Engineer: The target is a bacterial DUF6036 domain-containing protein, or possibly one domain of it, and the binder is a nanobody.

Target sequence: MIFEEIIVKIAKEFDKKKIPYMIVGGQAVLLYGEPRLTEDIDITLGVDIDFLDEIKKVCKKCGLLMIKGITDDFTKKTNVLPCVEKSNRIKVDFIFSYSDYEKQAMNKARRVKIANTFVKFASPEDVIIHKIVAGRPRDMEDIKNILLKQNRKIDKDYIVKWLDEFSKLENYKNIKSEFQKILKSCLNT

Starting nanobody: EVQLVESGGGLVQAGGSLGLSCSASGLKYGFGVKGWYRQAPGKQREFVARILSDEISKYADTVKGRFTISRDNAKNTVYLQMNSLKPEDTAVYYCSSLVFRPQKYWGQGTLVTVSS

A model of the two together, with the target as the first chain:
């Protein structure tokens, strides 16, 4: 599988350099929820932008090209390093996230065996948290599908705890109520 | 709305000291990574220092031993004590806060000028 080959290559290099990471986004949805078309690879990094040069070295070794016109200053301001895998033109986004939340989320990451390599994926709870904060319609559907498929395996109290903390930020004041609406809709389905 | 406001910038002689502070409003959150970054004229923004909610700190190699980051969670304030200042420390200094990726909050910056 092309996505798995790219992911394994990246995971091997990050493990070698001891760079904390986890796979998130659509690739994690395929793992925990319903199959759907996904065209991107999204990776959260447990390091700050002072590691940018090290991440760029990994990208080069893995056959990833920087998007033309994206400067280091763009990444330093936004925490986003967008790349394209050379052979297949698959978008690979790295997001720098050295934070209290992400450090503990990475400790909860699931080790998934792919082609003799253990790859770190965000826990289903942390995938839900990332998506409820992102708040797009597709993200809401992904959350619902994960909740339905995983059933009682999801630690809802852990999710609510973090949504409570994040909702103290004005930009995120509604995320707990949005999650509760999704939970209610799962009971009615 | 989250707002970060830096203060304490100004003109100082080489070898001198300055203390910067960054106050947050709309961000009454005891955890979250707070940091200082700087941008000299014609250069890219660069990392200076960061501090976690448990007060573990990291520094750029160019400032280690001269700069100290600290935080007061009760006041929602982060500080940067800058000692033994050099002309190459001249820059606009920005504070930042990251609670949840990728939303990084930035202040407007405070100018520090170190004269030789």
């Amino acid at each position: 599988m092309i996505f798995e080959e790219i992911i394994v290559k990246i995971a091997k290099e990050f493990d070698k350099k001891k760079i904390p990471y986890m796979i998130v986004g659509g690739q994690a949805v395929l793992l925990y929820g319903e199959p759907r078309l996904t065209e991107d690879i999204d990776i959260t990094l447990g390091v700050d932008i002072d590691f940018l040069d090290e991440i760029k070295k990994v990208c080069k070794k893995c056959g990833l090209l920087m998007i033309k016109g994206i400067t280091d200053d763009f990444t330093k301001k936004t925490n986003v390093l967008p790349c394209v895998e050379k052979s297949n033109r698959i978008k690979v986004d790295f997001i720098f996230s050295y934070s209290d939340y992400e450090k503990q989320a990475m400790n909860k990451a699931r080790r998934v065996k792919i082609a003799n390599t253990f790859v770190k994926f965000a826990s289903p709870e942390d995938v839900i948290i990332h998506k409820i904060v992102a708040g797009r319609p597709r993200d809401m559907e992904d959350i619902k599908n994960i909740l339905l498929k995983q059933n009682r395996k999801i630690d809802k109290d852990y999710i609510v705890k973090w949504l409570d903390e994040f909702s103290k930020l004005e930009n995120y004041k509604n995320i707990k109520s949005e999650f509760q609406k999704i939970l209610k809709s799962c009971l009615n389905t | 709305e989250v707002q970060l406001v830096e203060s304490g910038g100004g003109l100082v002689q080489a070898g001198g000291s300055l203390g910067l502070s960054c106050s947050a409003s709309g961000l009454k959150y005891g955890f979250g990574v707070k940091g200082w970054y700087r941008q000299a004229p014609g250069k890219q923004r660069e990392f200076v220092a960061r501090i976690l909610s448990d007060e573990i700190s990291k520094y750029a190699d160019t400032v280690k031993g001269r700069f100290t980051i600290s935080r007061d969670n009760a006041k929602n304030t982060v500080y940067l004590q800058m000692n033994s200042l050099k002309p190459e420390d001249t820059a606009v200094y920005y504070c930042s806060s990251l609670v949840f990726r990728p939303q990084k909050y930035w202040g407007q910056g405070t100018l520090v000028t170190v004269s030789s």

What is the site like?

Analyst: On the target, it spans an acidic loop with D48 and D50, a polar stretch around K77 and N79, the segment from I95 to K103, and a largely hydrophobic patch including Y101, V133, F166 and L169. Numbering is sequential along each chain, with no antibody scheme. All structures and binding effects here are computed, not measured.

Engineer: Taking the starting nanobody as the template, what does R50W+V99Y do?

Analyst: It is predicted to diminish binding sharply. In the template, CDR2's R50 forms salt bridges with target D48 and D50, while CDR3's V99 rests against target F166 and L169. Tryptophan cannot pair with those charges, and tyrosine may crowd the patch, but the mutant has no reliable pose to show which matters.

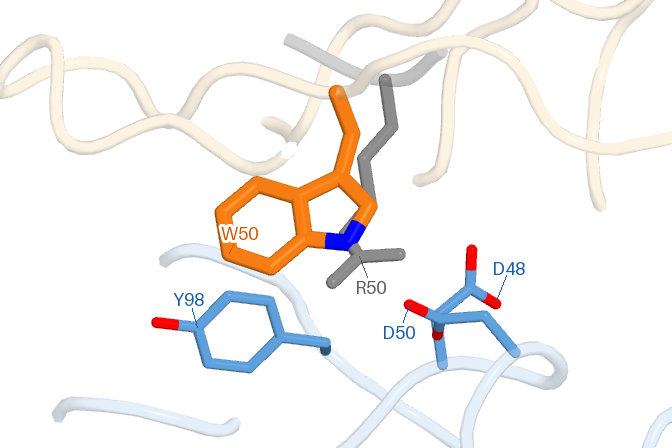
R50W near target D48, D50 and Y98, with the old side chain gray, the new one orange and target residues blue. Only one of the repeated predictions is pictured each time, with dashes for its possible hydrogen bonds; the description keeps to bonds found in a majority of the models.

Engineer: And Y29F+R101L?

Analyst: Predicted binding is diminished. CDR1 position 29 has no lasting contact either way. In CDR3, R101 hydrogen-bonds to target T44 and H130, whereas leucine only lies against target N79, I95 and S97. Losing those bonds without compensation may be the cost, though neither substitution is seen alone.

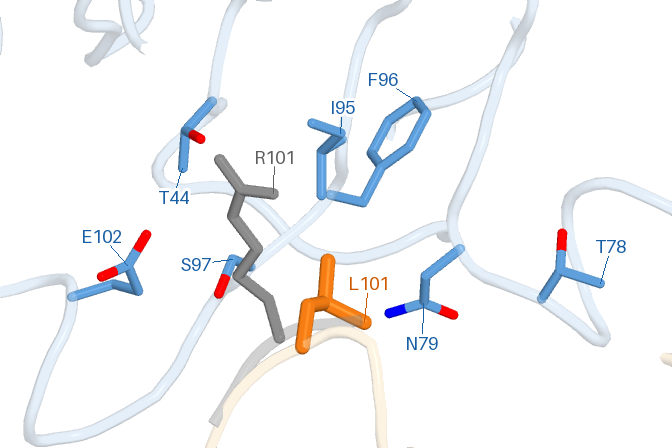
R101L with target T44, N79, I95, S97 and E102.

Engineer: What about F31V by itself?

Analyst: This is predicted to boost binding, so it becomes the template. The CDR1 phenylalanine lies against target W162, E165 and F166, while valine touches target K168 instead. A smaller side chain may let the loop settle more comfortably beside that helix.

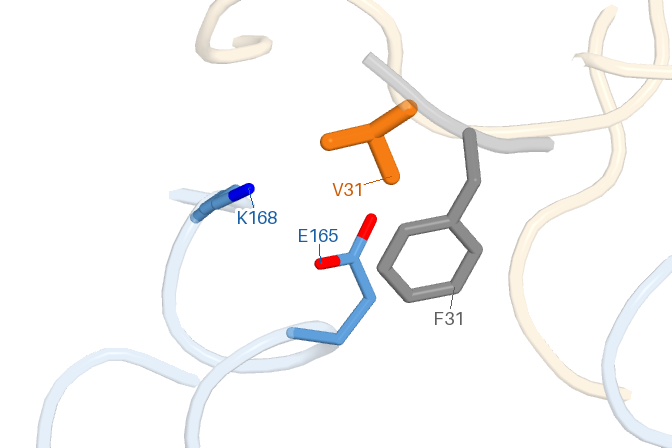
F31V near target E165 and K168, with the old binder laid onto the new pose.

Engineer: How does R101Q+P102Y fare?

Analyst: The prediction is greatly diminished binding, with no dependable pose. Glutamine shortens and neutralizes the side chain that reaches target T44. Tyrosine puts a large ring where CDR3's P102 only grazes target T78, N79, V80 and I95, possibly overfilling that space.

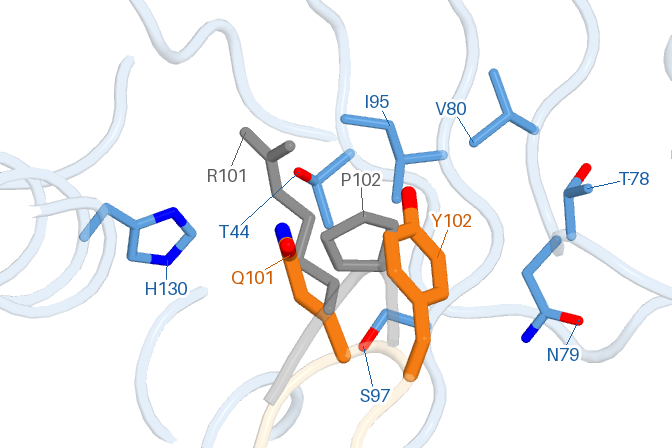
R101Q+P102Y with target T44, T78, N79, V80, I95 and H130.

Engineer: What happens with D54S+F100M+K104R?

Analyst: Together they are predicted to diminish binding. Serine removes a CDR2 negative charge near target D100, which would ordinarily help. In CDR3, methionine keeps phenylalanine's contacts with target Y101, H130, V133 and F166 but loses I129, and arginine preserves lysine's bonds to target D48 and N79. These small differences don't clearly explain the decline.

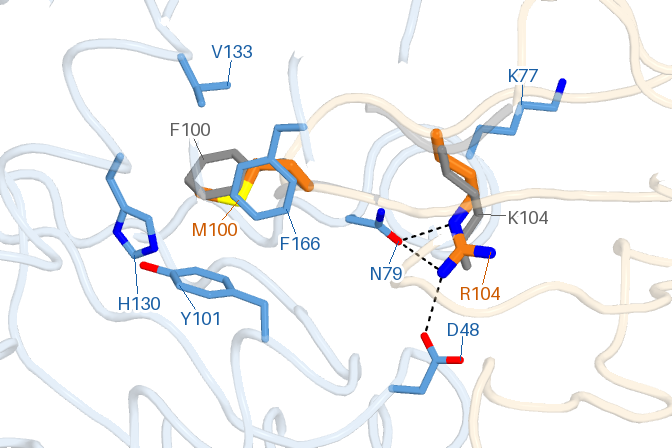
F100M+K104R with target D48, N79, Y101, H130, V133 and F166.

Engineer: And K28P+F100M+R101M?

Analyst: This mutant is predicted to boost binding and takes over as the template. CDR1's P28 touches target K168 as the lysine does, without bringing a positive charge. M100 occupies the hydrophobic patch, and M101 trades arginine's bond to target T44 for nonpolar contact with target N79 and I95. Both methionines form backbone hydrogen bonds with target Y172, and binder Q103 engages target N171 and Y172. This new attachment may outweigh the lost salt bridge from binder K104 to target D48, but no single substitution can claim the gain.

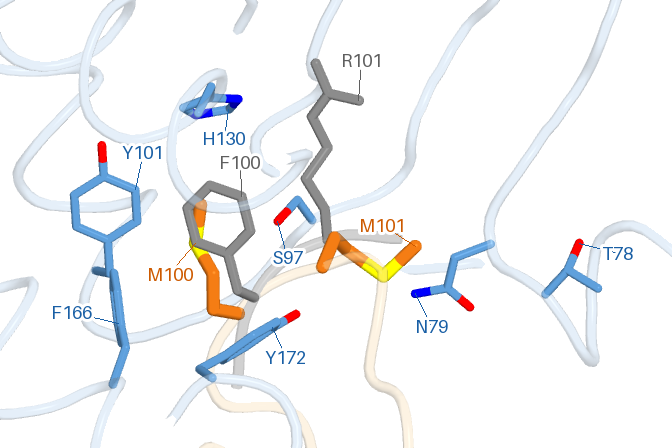
F100M+R101M with target N79, Y101, H130, F166 and Y172.

Engineer: What does P28T+K58R+M100E give?

Analyst: Binding is predicted to diminish steeply, and the pose is uncertain. Threonine replaces the proline beside target K168, and CDR2's K58 only brushes target D50 and F51. My main suspect is glutamate, since burying a charge among target Y101, V133 and F166 should be costly.

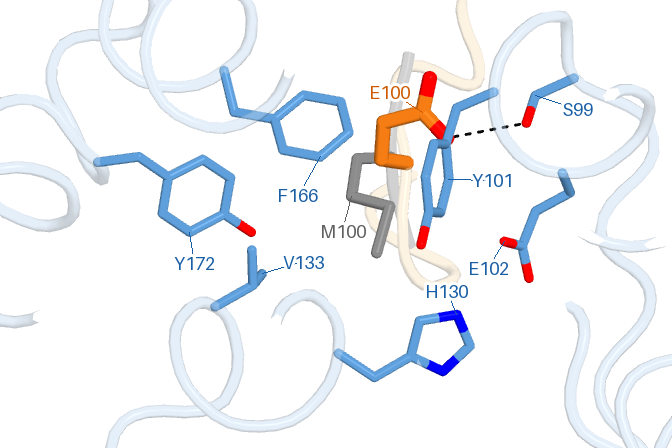
M100E with target Y101, H130, V133, F166 and Y172.

Engineer: What about S53G alone?

Analyst: It is predicted to diminish binding. CDR2's S53 hydrogen-bonds to target D100 through both side chain and backbone, while glycine makes no persistent contact. The binder's methionines also lose their backbone bonds to target Y172, so the serine may help position the wider interface.

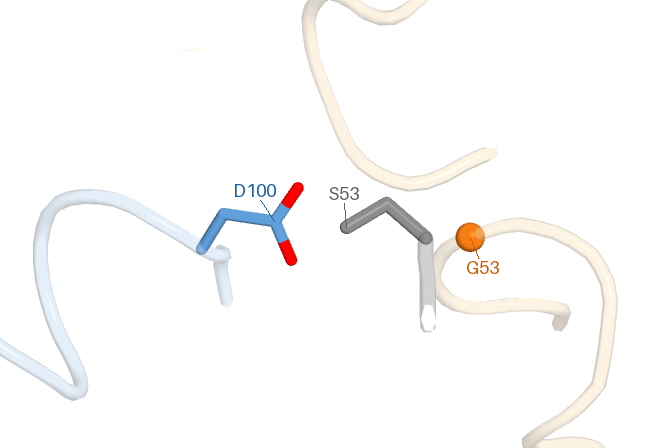
S53G beside target D100.

Engineer: And S53T+K104R?

Analyst: The pair is predicted to diminish binding heavily, leaving no trustworthy pose. Threonine keeps a hydroxyl but adds a methyl beside target D100, and arginine enlarges the charged group beside target N79. Either could disturb a close hydrogen-bonding fit, although the cause remains unresolved.

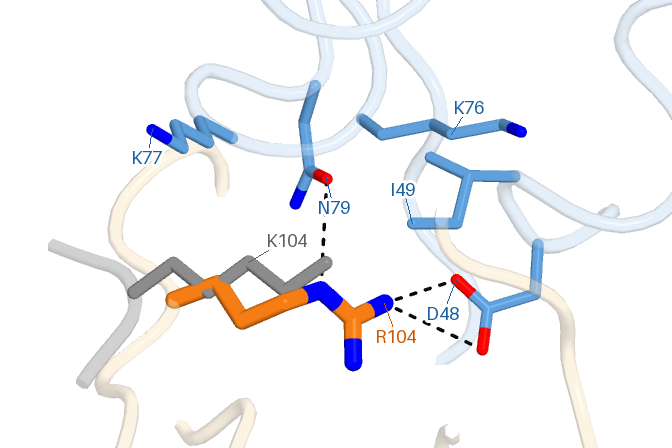
K104R near target D48, K77 and N79.

Engineer: How about V33A+R50Y+S53Y?

Analyst: Diminished binding is the prediction. In CDR1, alanine exchanges valine's contact with target S99 for a backbone bond to target D100. Binder Y50 still touches target D48 and Y98 but forfeits the salt bridges, and binder Y53 keeps only the backbone bond to target D100. The rings probably cannot make up for those polar interactions.

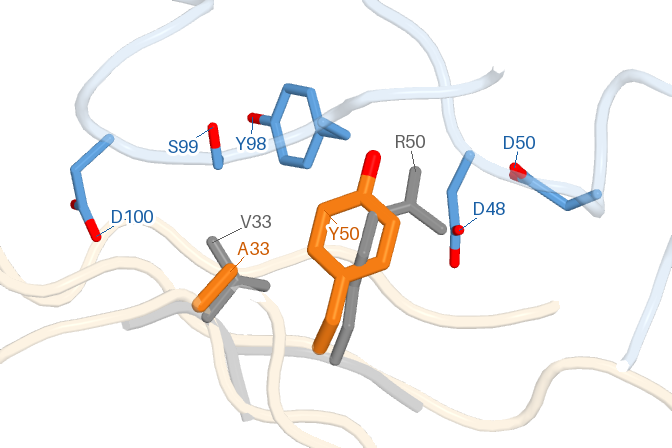
R50Y+V33A with target D48, D50, Y98, S99 and D100.

Engineer: What does L52M change?

Analyst: It is expected to diminish binding. This CDR2 methionine keeps leucine's contact with target Y98 and adds target D100, but binder M101 loses its backbone bond to target Y172. Extra nonpolar contact with an aspartate probably offers little in return.

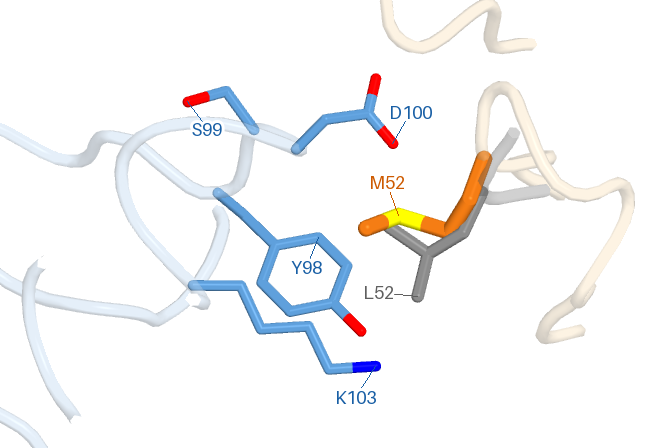
L52M with target Y98, S99, D100 and K103.

Engineer: And G32P+I56L?

Analyst: Predicted binding diminishes drastically, and no convincing pose emerges. CDR1's G32 and CDR2's I56 only skim target D100 and K103, respectively, so contacts explain little. Proline restricts the backbone and removes its amide hydrogen, which might distort CDR1.

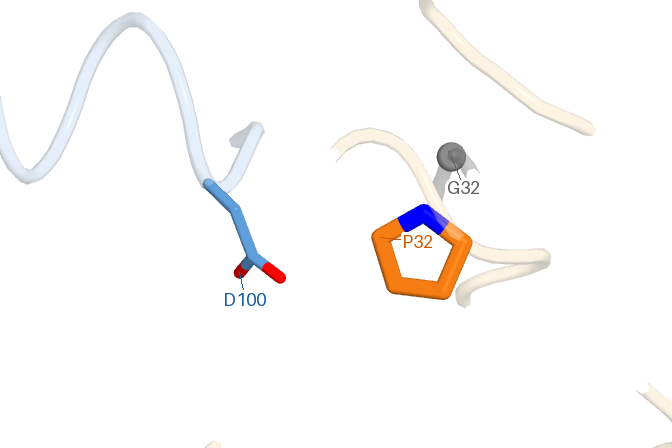
G32P beside target D100.

Engineer: What about D54P+I56L?

Analyst: They are predicted to diminish binding severely. Position 54 has no stable contact before or after, and position 56 shifts from grazing target K103 to grazing target Y98. However, neighboring binder S53 loses its hydrogen bonds to target D100, suggesting a change in CDR2's shape.

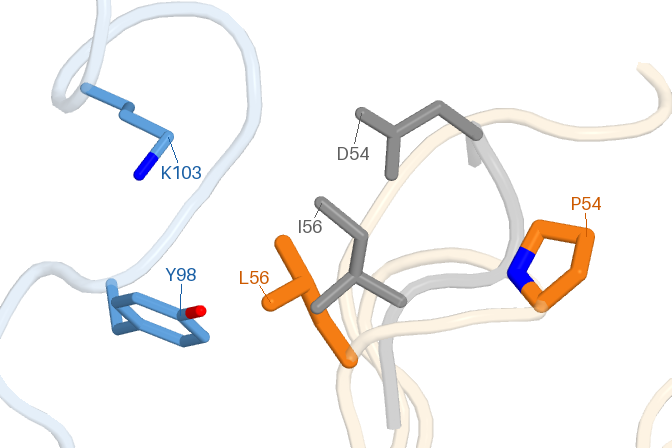
I56L+D54P near target Y98 and K103.

Engineer: How does L52I+Q103S compare?

Analyst: It is predicted to diminish binding by a wide margin. Isoleucine still meets target Y98, and the shorter CDR3 serine hydrogen-bonds to target Y172 but loses glutamine's reach to target N171. Binder S53 lets go of target D100, and binder M100 loses its backbone bond to target Y172, so both loops may be less well seated.

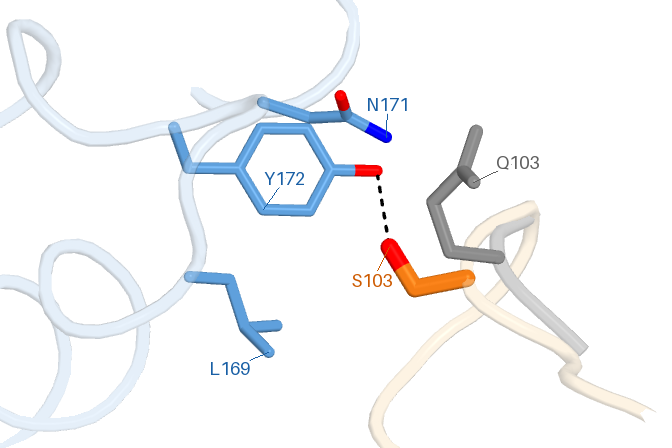
Q103S with target L169, N171 and Y172.

Engineer: And G32S+P102G?

Analyst: A boost in binding is predicted, making this the template. Position 32 still only brushes target D100. Binder P102 has just glancing contact with target V133 and Y172, whereas G102 forms backbone hydrogen bonds with target N79 and S97. Binder M101 also gains a backbone bond to target S97, while M100 loses its own to target Y172. Glycine's flexibility and free amide plausibly allow this arrangement, though serine may contribute too.

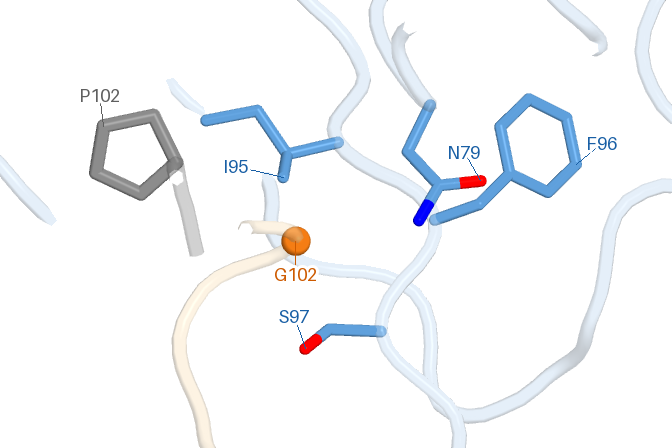
P102G near target N79, I95, F96 and S97, with the old binder laid onto the new pose.

Engineer: What happens with V33A+S53G+K104R?

Analyst: This is predicted to diminish binding greatly. Alanine loosens the contact with target S99, and glycine holds target D100 only through the backbone. Arginine keeps the salt bridge to target D48 but loses the hydrogen bond to target N79. Those losses may add up, despite a new salt bridge from binder R71 to target D100.

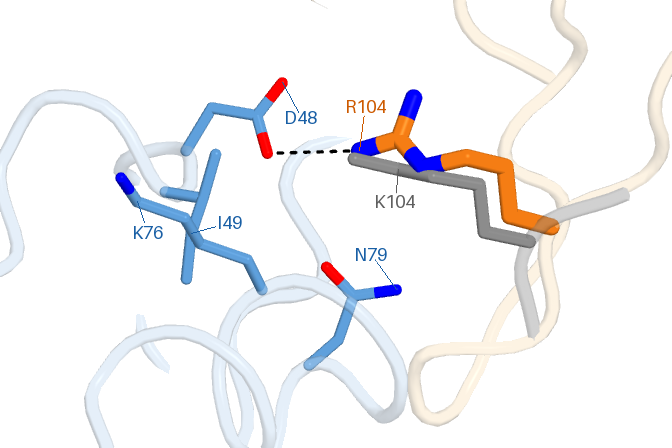
K104R with target D48, I49, K76 and N79.

Engineer: Which design is best overall?

Analyst: The one carrying K28P+F31V+G32S+F100M+R101M+P102G. It is predicted to bind far better than the start, with a confidently modelled interface.

Final nanobody: EVQLVESGGGLVQAGGSLGLSCSASGLPYGVSVKGWYRQAPGKQREFVARILSDEISKYADTVKGRFTISRDNAKNTVYLQMNSLKPEDTAVYYCSSLVMMGQKYWGQGTLVTVSS

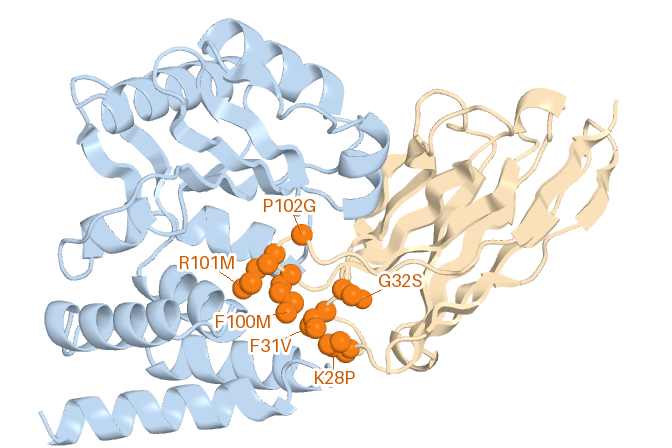
The final complex, with the target pale blue, the binder pale orange and side chains differing from the start as orange spheres.

Engineer: So what does this target want from a binder?

Analyst: The predictions favor nonpolar CDR3 side chains on its hydrophobic patch. In the best design, binder V99 and M100 cover target F166 and L169, while M101 lies against target Y101, I129, H130 and V133. Glycine at binder position 102 lets the backbone bond to target N79 and S97, and binder Q103 engages target Y172. In CDR1, compact P28 and V31 suit the neighboring helix.

Polar partners hold the rest. Binder R50, K58 and K104 pair with the acidic loop at target D48 and D50, S53 hydrogen-bonds to target D100, and L52 rests on target Y98. Framework Y37 bonds to target D48, and Q44 and W106 to target K76 and K77.

The predictions argue against replacing binder S53 or swapping L52 for methionine, both of which lose as single substitutions. With less certainty, because they appear only in combinations, they also disfavor aromatics at binder position 50, a negative charge at 100, a large ring at 102, arginine at 104, and proline at 32 or 54.